# Side-chain changes in a nanobody against Trichoplax Leucine-rich repeat-containing protein 1

A phenylalanine on a strand of Leucine-rich repeat-containing protein 1, from Trichoplax sp. H2, presents an aromatic ring around which the starting nanobody (VHH) gathers side chains from CDR1, CDR3 and its framework. All structures and binding effects here are computed estimates, not measurements.

Target sequence: GPLGSTIITSLQRKEGHSLGFSITGGFKQADGQYSGIYISKIAKDSIAAVDGKLSAGDILLKINDESMTNVPHSRAVQMLRSEGKIITIVASRQQ

Starting binder: DVQLVESGGGLVQAGGSLRLSCAASGFTISKYAMYWGRQAPGKGREWVSGIIGIGGVTAYASSVKGRFTISRDNAKNTLYLQMNNLKPEDTALYYCVKDDQDLDDDNISDEQKLYWGQGTQVTVSS

Structure prediction before any mutation:
């Protein structure tokens, strides 16, 4: 079975401020599918850093109600930028 | 003058092992997310493994988890992929990949910027 633990957190967006984490992944493959989306960085003193639940290396599973398991990088960025005041993130952390 | 030079590929029988190396220059590898990617004949590029964050958290595609181990030697500025229990399906050109985001600078990037090496061929005979 799966070896990772699931992280669920809700981040409150501040107008004019990013959530403070970067993502990577979403590589397009020849079969038209996309690789997973990973958190690459948590910025110091950011909303995500103060929340403290997400870490670099976490795999994004969902943003709000949308699955992140087969999406291009640009879609993941769009979801992280264009959602409302509360962004709920589901991620998986591997041992 | 980012340079990524892969080595260690070759012909190996199924069940065998290889260790790939990527000598990096022009940047400090511990400050960037680093990946191994691969491209099998007639297929698109596939992400294989990553080492992410300053703490060096590792991640693997499901097809290689438990068989491949990514690591880095920050003093030598070198990324490694230990590949065990190789299967014919692992036959591919393997690439070292640098994410352009500096882990100290960016929040969310609009555009994924990756630097790819020239690749090293791994061929697994049945």
């Amino acid at each position: 079975g799966p070896l990772g633990s699931t992280i669920i957190t809700s981040l409150q967006r501040k107008e004019g401020h990013s959530l403070g984490f970067s993502i990577t992944g979403g590589f397009k493959q020849a079969d038209g599918q996309y690789s997973g989306i990973y958190i690459s960085k948590i910025a110091k003193d950011s909303i995500a850093a103060v929340d403290g639940k997400l870490s670099a290396g976490d795999i994004l599973l969902k943003i709000n109600d949308e699955s992140m398991t087969n999406v291009p990088h640009s879609r993941a960025v769009q979801m992280l930028r264009s959602e409302g005041k509360i962004i709920t993130i589901v991620a998986s952390r591997q041992q | 003058d980012v340079q990524l030079v892969e080595s260690g590929g070759g012909l190996v029988q199924a069940g065998g092992s290889l260790r790939l190396s990527c000598a990096a220059s022009g940047f400090t590898i511990s400050k960037y997310a680093m990946y191994w990617g691969r491209q099998a004949p007639g297929k698109g590029r596939e992400w294989v493994s990553g080492i992410i964050g300053i703490g060096g958290v590792t991640a693997y595609a499901s097809s290689v988890k438990g068989r491949f181990t990514i690591s880095r030697d920050n003093a030598k500025n070198t990324l490694y992929l230990q590949m065990n229990n190789l299967k014919p399906e692992d036959t591919a050109l393997y690439y070292c990949v640098k994410d352009d985001q500096d882990l100290d600078d960016d929040n969310i990037s609009d555009e994924q910027k990756l630097y790819w090496g020239q690749g090293t061929q791994v061929t697994v005979s049945s």

Numbering is sequential along each chain, not by an antibody scheme. The phenylalanine is target F27, contacted by binder Y35, W47, Q112 and L114. CDR2 lies against target Y38 and G57, while the acidic CDR3 reaches the target's strand residues S22 and K41 and helix residues H73, V77 and R81. Every change is to the binder, and each mutant is made from and compared with the incumbent, the best design so far.

## S109A

S109 in CDR3 only grazes H73 and V77 on the target helix. With S109A, binding is expected to stay level with the incumbent, which is retained. The mutant has no reliable pose, but the result suggests that the hydroxyl contributes little.

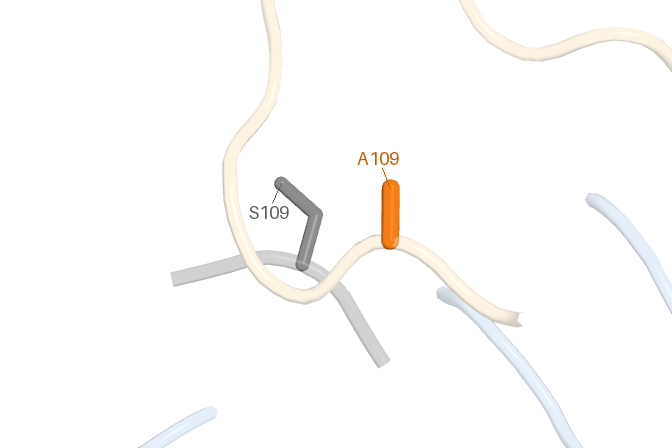
S109A, with the old side chain gray and the new one orange; target residues, blue in close-ups, are too distant to appear here. Here and below, any dashes link polar atoms that lie close in one sampled model; the discussion ignores those that don't recur across predictions.

## N107Y

N107 in CDR3 hydrogen-bonds to target S18, rests on G20 and pairs its backbone with that of S22. If the binder undergoes N107Y, the complex is predicted to form about as readily, and the incumbent stays. The tyrosine finds no lasting partner, and binder I108 leaves target V77 and L80, so these original contacts appear dispensable.

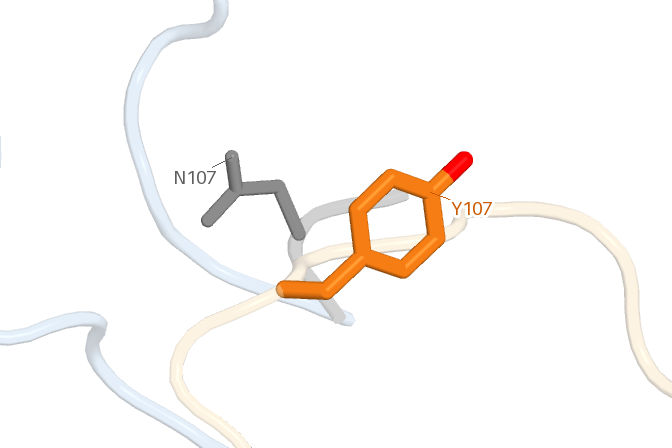
N107Y, with the old binder laid onto the new pose and no target residue near enough to draw.

## D106H

D106 in CDR3 makes only marginal contact with target S22 and K41. Against the target, D106H is predicted to perform on par with the incumbent and is not kept. Its placement is uncertain, but in this design the carboxylate seems to have no essential role.

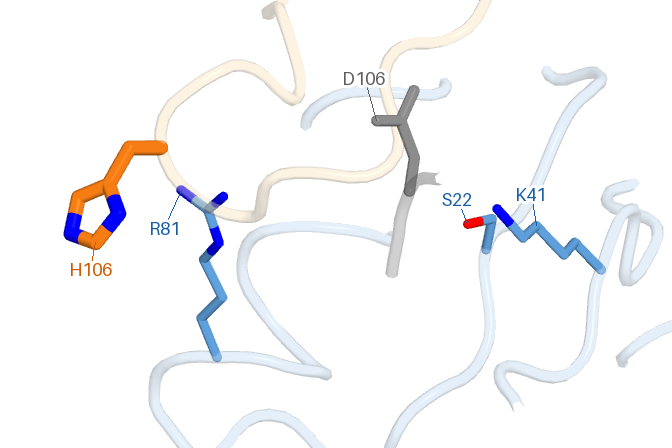
D106H laid onto the earlier pose, with target S22, K41 and R81.

## S109T + Q112K

In CDR3, S109 skims the target helix, while Q112 hydrogen-bonds to target T24 and lies against F27 and H73. The S109T + Q112K form is modelled to grip about as tightly, leaving the incumbent in place. Without a dependable pose, the contacts cannot explain this tolerance.

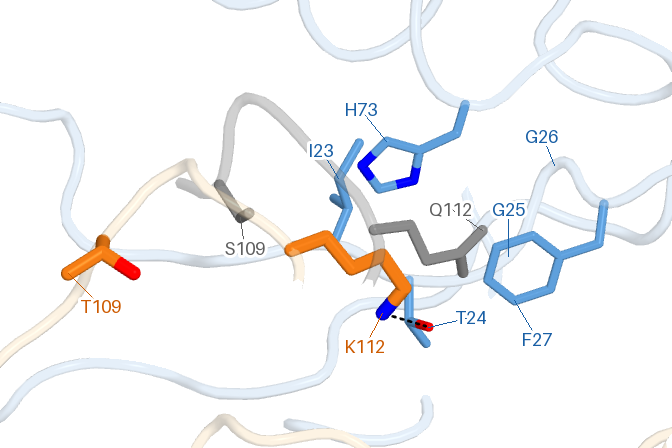
S109T + Q112K, with target residues including T24, F27 and H73.

## I52G

I52 in CDR2 sits against the target's strand residues Y38 and G57. With I52G, predicted binding drops, and the change is discarded. No clear pose emerges. Glycine probably removes useful hydrophobic cover from the target tyrosine and may also loosen CDR2.

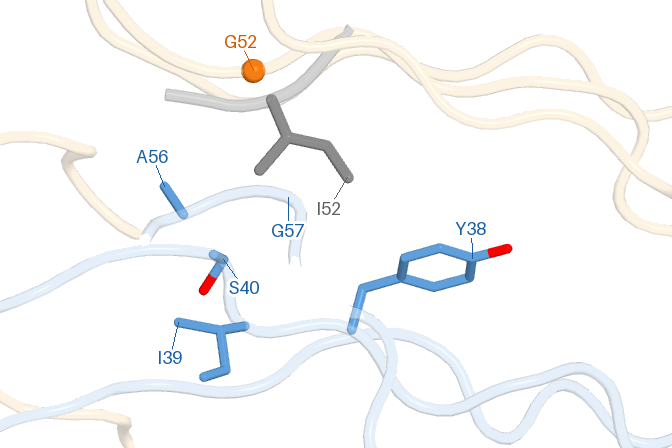
I52G laid onto the earlier pose, with target Y38, S40 and G57 among the residues drawn.

## Q101E + N107D + S109F

In CDR3, Q101 touches target S22, N107 engages target S18, G20 and S22, and S109 brushes the helix. Once Q101E + N107D + S109F is introduced, binding is expected to increase greatly, and this mutant becomes the incumbent.

E101 hydrogen-bonds to target S22 and S40 and forms a salt bridge with K41. D107 makes a backbone hydrogen bond with the same lysine, while F109 hardly reaches target S22. Binder D105 also gains a salt bridge to target K41, binder D106 engages target K44, and binder I108 leaves target V77 and L80. An acidic loop closing around a positive charge plausibly explains the gain, although no single change can be credited.

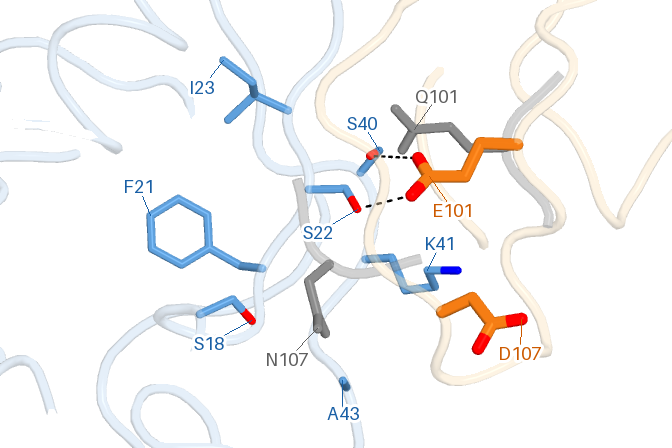
Q101E + N107D, with target residues including S22, S40 and K41.

## D110V + Q112E

In CDR3, D110 touches target V77 and forms a salt bridge with R81, while Q112 contacts target F27 and H73. With D110V + Q112E, the complex is predicted to form far less readily, so the incumbent stands. The mutant cannot be placed confidently. Valine cannot pair with arginine, and glutamate may be costly to bury beside an aromatic ring; either could be responsible.

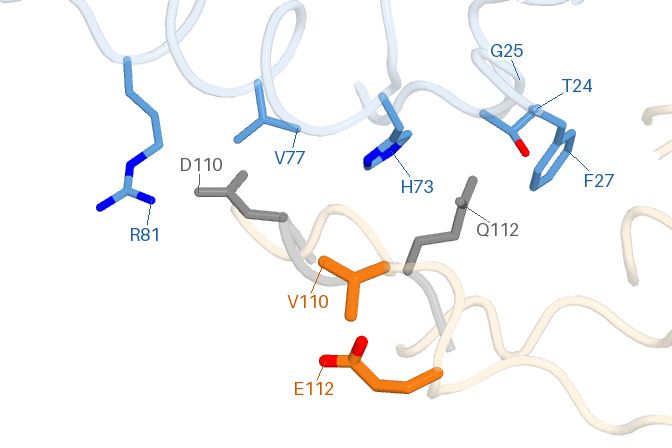
D110V + Q112E laid onto the earlier pose, near target F27, H73, V77 and R81.

## L103H

L103 in CDR3 rests on the target's strand residue S40. L103H is predicted to perform worse than the incumbent and is dropped. The histidine holds no stable contact. Binder A33 and Y35 gain packing against target T24, but binder E101 loses its hydrogen bond to target S22, and binder D102 and D105 lose backbone hydrogen bonds with target K41. Leucine may help seat this stretch of loop.

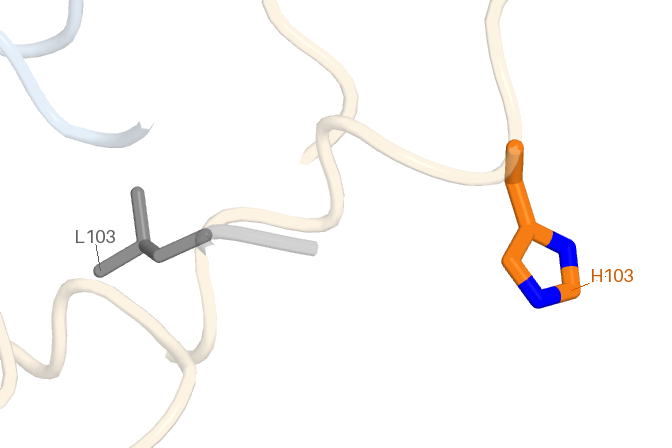
L103H, with the old binder laid onto the new pose and no target residue within drawing range.

## I108Y

I108 in CDR3 now nestles against target G20, F21 and A43. The I108Y form is modelled to grip far less tightly and is rejected. Tyrosine keeps those partners and adds target S18 and S22, while binder F109 reaches target L80 and R81. However, binder E101 loses its bonds to target S22 and K41, and binder L103 leaves target S40. The larger ring apparently gains contact at the expense of more valuable polar interactions.

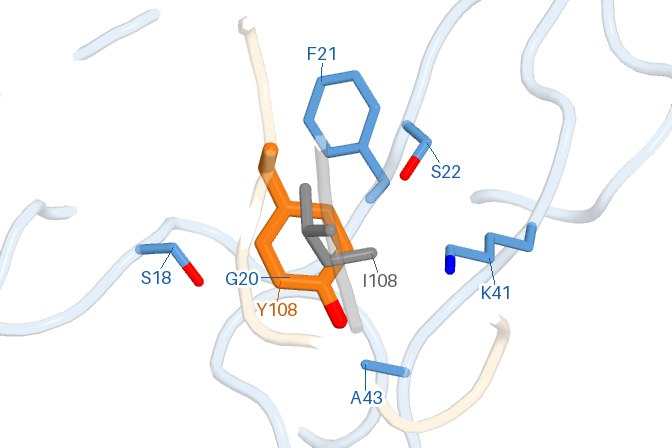
I108Y among target S18, G20, F21, S22, K41 and A43.

## D105V + I108N

D105 holds target K41 through a salt bridge and a backbone hydrogen bond, and I108 covers the target patch around F21. With D105V + I108N, predicted binding falls sharply, and the incumbent remains. V105 lies against target L80, and N108 only brushes target R81. Binder E101 loses its bonds to target S22 and K41, although binder F109 and Q112 gain hydrogen bonds to the helix. Removing both a charge and a hydrophobic anchor probably lets CDR3 slip off the lysine.

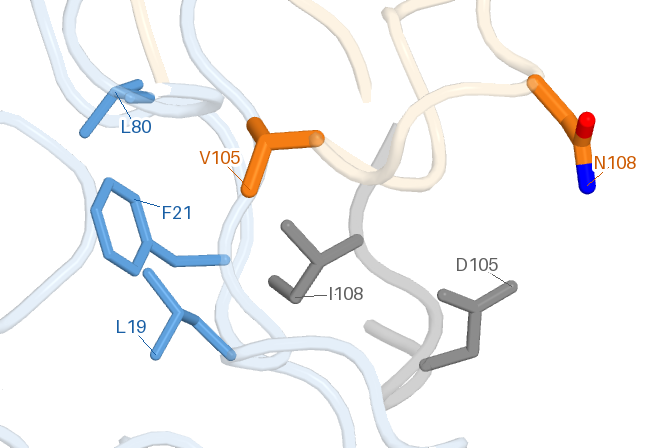
D105V + I108N, with the old binder laid onto the new pose near target L19, F21 and L80.

## D106M

D106 now lies against the target's loop residues A43 and K44 and hydrogen-bonds to the K44 backbone. With D106M, binding is expected to decrease greatly, and the change is not kept. Methionine finds no steady partner, the pose shifts, and binder E101 loses its bonds to target S22, S40 and K41. D106H was tolerated before the target K44 contact existed, so the aspartate seems to matter once it fastens this part of the loop.

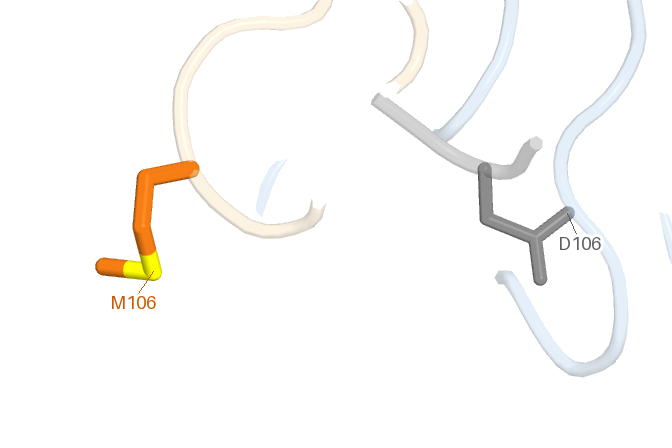
D106M, with the old binder laid onto the new pose and no target residue close enough to show.

## I108L + D110G + Q112Y

In CDR3, I108 contacts target G20, F21 and A43, D110 pairs with target R81, and Q112 meets target F27 and H73. After I108L + D110G + Q112Y, the complex is predicted to form far less readily, and the incumbent is unchanged. No trustworthy pose is available. The missing carboxylate, a more flexible backbone and altered side-chain shapes could each contribute.

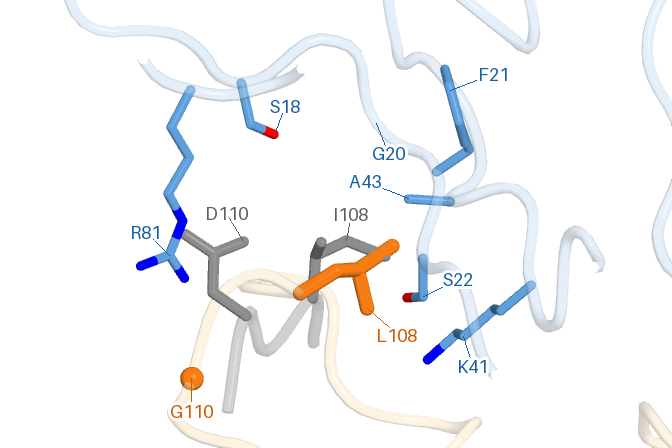
I108L + D110G, with target residues including G20, F21, A43 and R81.

## Y35T + Q112Y + L114I

Y35 in CDR1 and Q112 and L114 in CDR3 all touch target F27, and Y35 also hydrogen-bonds to target T24. Y35T + Q112Y + L114I is predicted to perform far worse than the incumbent and is set aside. Its pose is unresolved. The changes probably disrupt the enclosure around the target phenylalanine, but their effects cannot be separated.

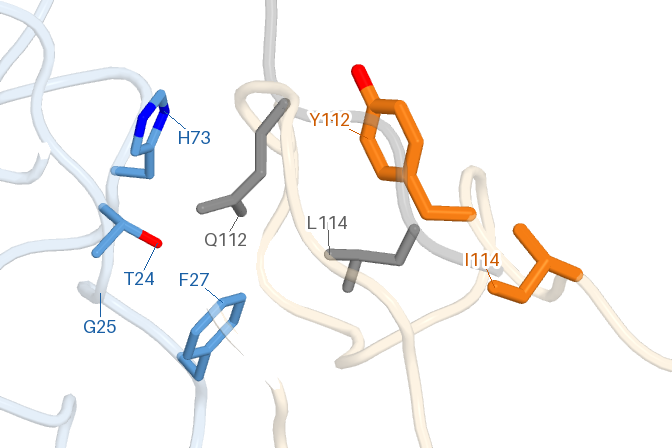
Q112Y + L114I laid onto the earlier pose, with target T24, G25, F27 and H73.

## G53H + I54R

In CDR2, G53 scarcely reaches target S40, and I54 has no consistent target contact. The G53H + I54R form is modelled to grip more tightly and becomes the incumbent. H53 lies against target S40, A56 and G57, while R54 remains without a steady partner. Histidine plausibly fills space that glycine left empty, though replacing an unengaged hydrophobic residue with arginine may also help.

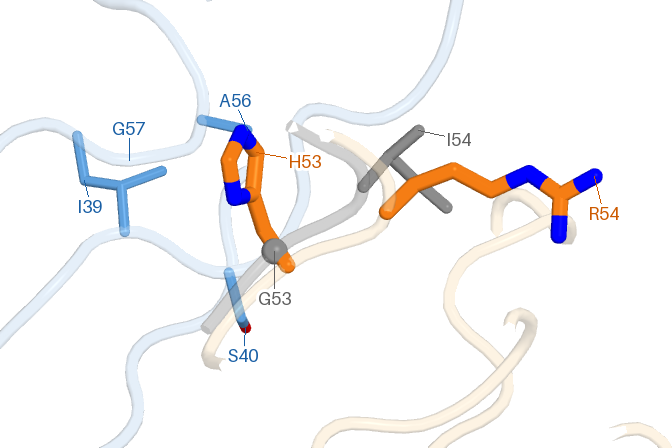
G53H + I54R beside target I39, S40, A56 and G57.

## D106Y + F109G

D106 holds the target loop at A43 and K44, whereas F109 merely grazes target S22. With D106Y + F109G, predicted binding drops steeply, and both changes are discarded. The mutant lacks a convincing pose. Loss of the aspartate anchor would agree with D106M, but glycine could also make CDR3 too mobile.

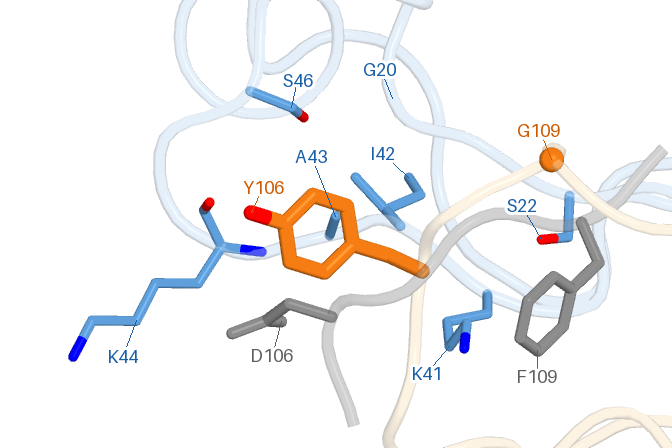
D106Y + F109G laid onto the earlier pose, near target S22, K41, A43 and K44.

## D105N + D106K

These adjacent CDR3 aspartates engage target K41 and K44, respectively. With D105N + D106K, binding is expected to decrease greatly, so the incumbent is retained. The new contacts are uncertain. Neutralizing one acid and reversing the charge of the other probably replaces attraction with repulsion near the target lysines.

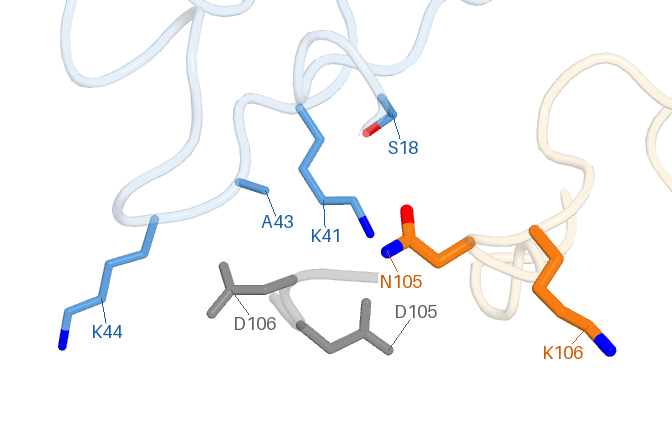
D105N + D106K laid onto the earlier pose, with target S18, K41, A43 and K44.

## A33N

A33 in CDR1 has no persistent contact with the target. If the binder undergoes A33N, the complex is predicted to form more readily, making this mutant the incumbent. N33 hydrogen-bonds to target S40. Binder I108 also gains contact with target K41, while binder V57 leaves target G57. The longer, polar side chain probably helps by reaching a serine that alanine could not engage.

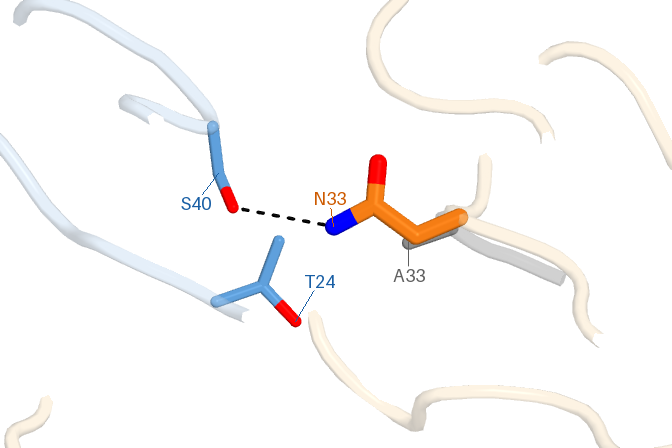
A33N beside target T24 and S40.

## H53Y + D102E + I108W

H53 in CDR2 covers target A56 and G57. In CDR3, D102 makes a backbone hydrogen bond with target K41, and I108 fits among target G20, F21, S22, K41 and A43. H53Y + D102E + I108W is predicted to perform far worse than the incumbent and is not adopted.

E102 preserves the backbone bond, but Y53 retains only target A56, and W108 only target G20 and F21. Binder D106 loses its packing against target A43 and K44. Excess bulk at position 108 would fit the I108Y result, although it is not isolated here.

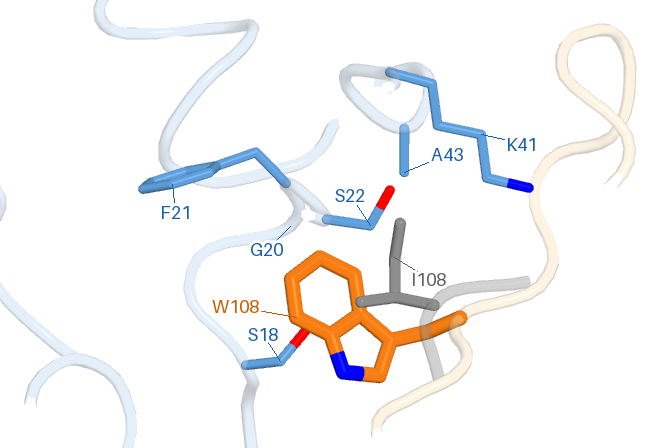
I108W among target S18, G20, F21, S22, K41 and A43.

## N33V + H53I + L114N

N33 hydrogen-bonds to target S40, H53 rests on target A56 and G57, and L114 touches target F27. The N33V + H53I + L114N form is modelled to grip far less tightly, and the incumbent stays. V33 contacts target T24 instead, I53 only skims target S40 and A56, and N114 has no lasting partner. Binder E101 also loses its hydrogen bond to target S40. The decline probably reflects combined losses across the CDRs.

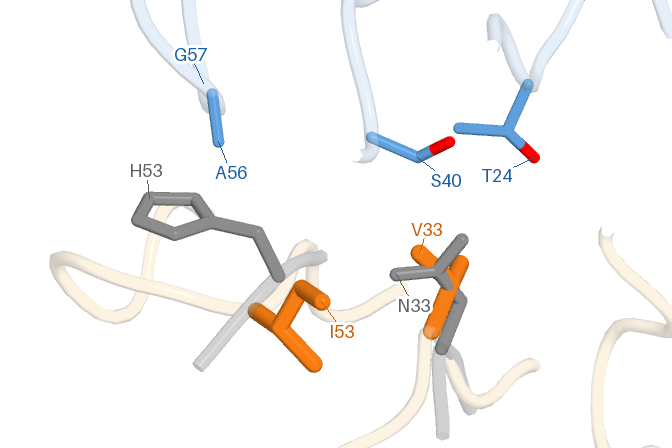
N33V + H53I, with target T24, S40, A56 and G57.

## A33N + G53H + I54R + Q101E + N107D + S109F

The best design overall carries these changes. It is predicted to bind far better than the starting nanobody, and its interface is modelled with confidence.

Final binder: DVQLVESGGGLVQAGGSLRLSCAASGFTISKYNMYWGRQAPGKGREWVSGIIHRGGVTAYASSVKGRFTISRDNAKNTLYLQMNNLKPEDTALYYCVKDDEDLDDDDIFDEQKLYWGQGTQVTVSS

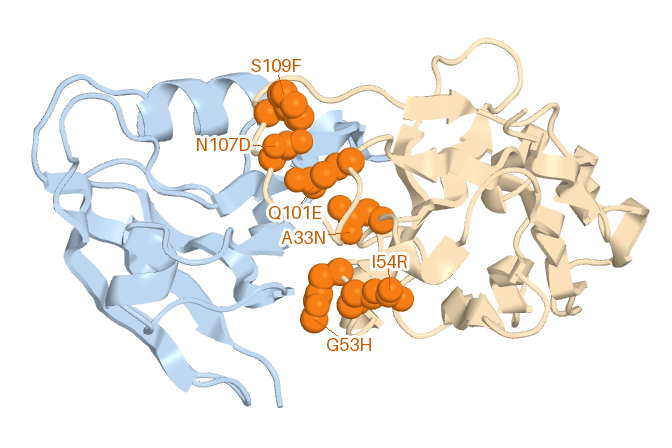
The whole final complex, with the target pale blue, the binder pale orange and side chains that differ from the start as orange spheres.

The predictions favor an acidic CDR3 fitted around target K41. Binder E101 and D105 supply salt bridges, D102 and D107 add backbone hydrogen bonds, and D106 secures the neighboring target loop at K44. Aliphatic side chains of moderate size, binder L103 and I108, appear to keep that arrangement seated, while binder D110 pairs with target R81 on the helix.

Around target F27, the favored design keeps the aromatic and aliphatic surfaces of binder Y35, W47 and L114, together with Q112. Target Y38 appears to want hydrophobic cover from binder I52, and target S40 a hydrogen-bonding partner such as binder N33. Binder H53, introduced together with R54, covers target A56 and G57.

The predictions disfavor large aromatics at binder position 108, histidine at 103, glycine at 52 and replacement of D106 once it engages the target. Combinations that remove the acid at binder position 105 or 110, or rework the residues around target F27, also fare poorly. New contacts elsewhere are not expected to compensate for disturbing the network around target K41.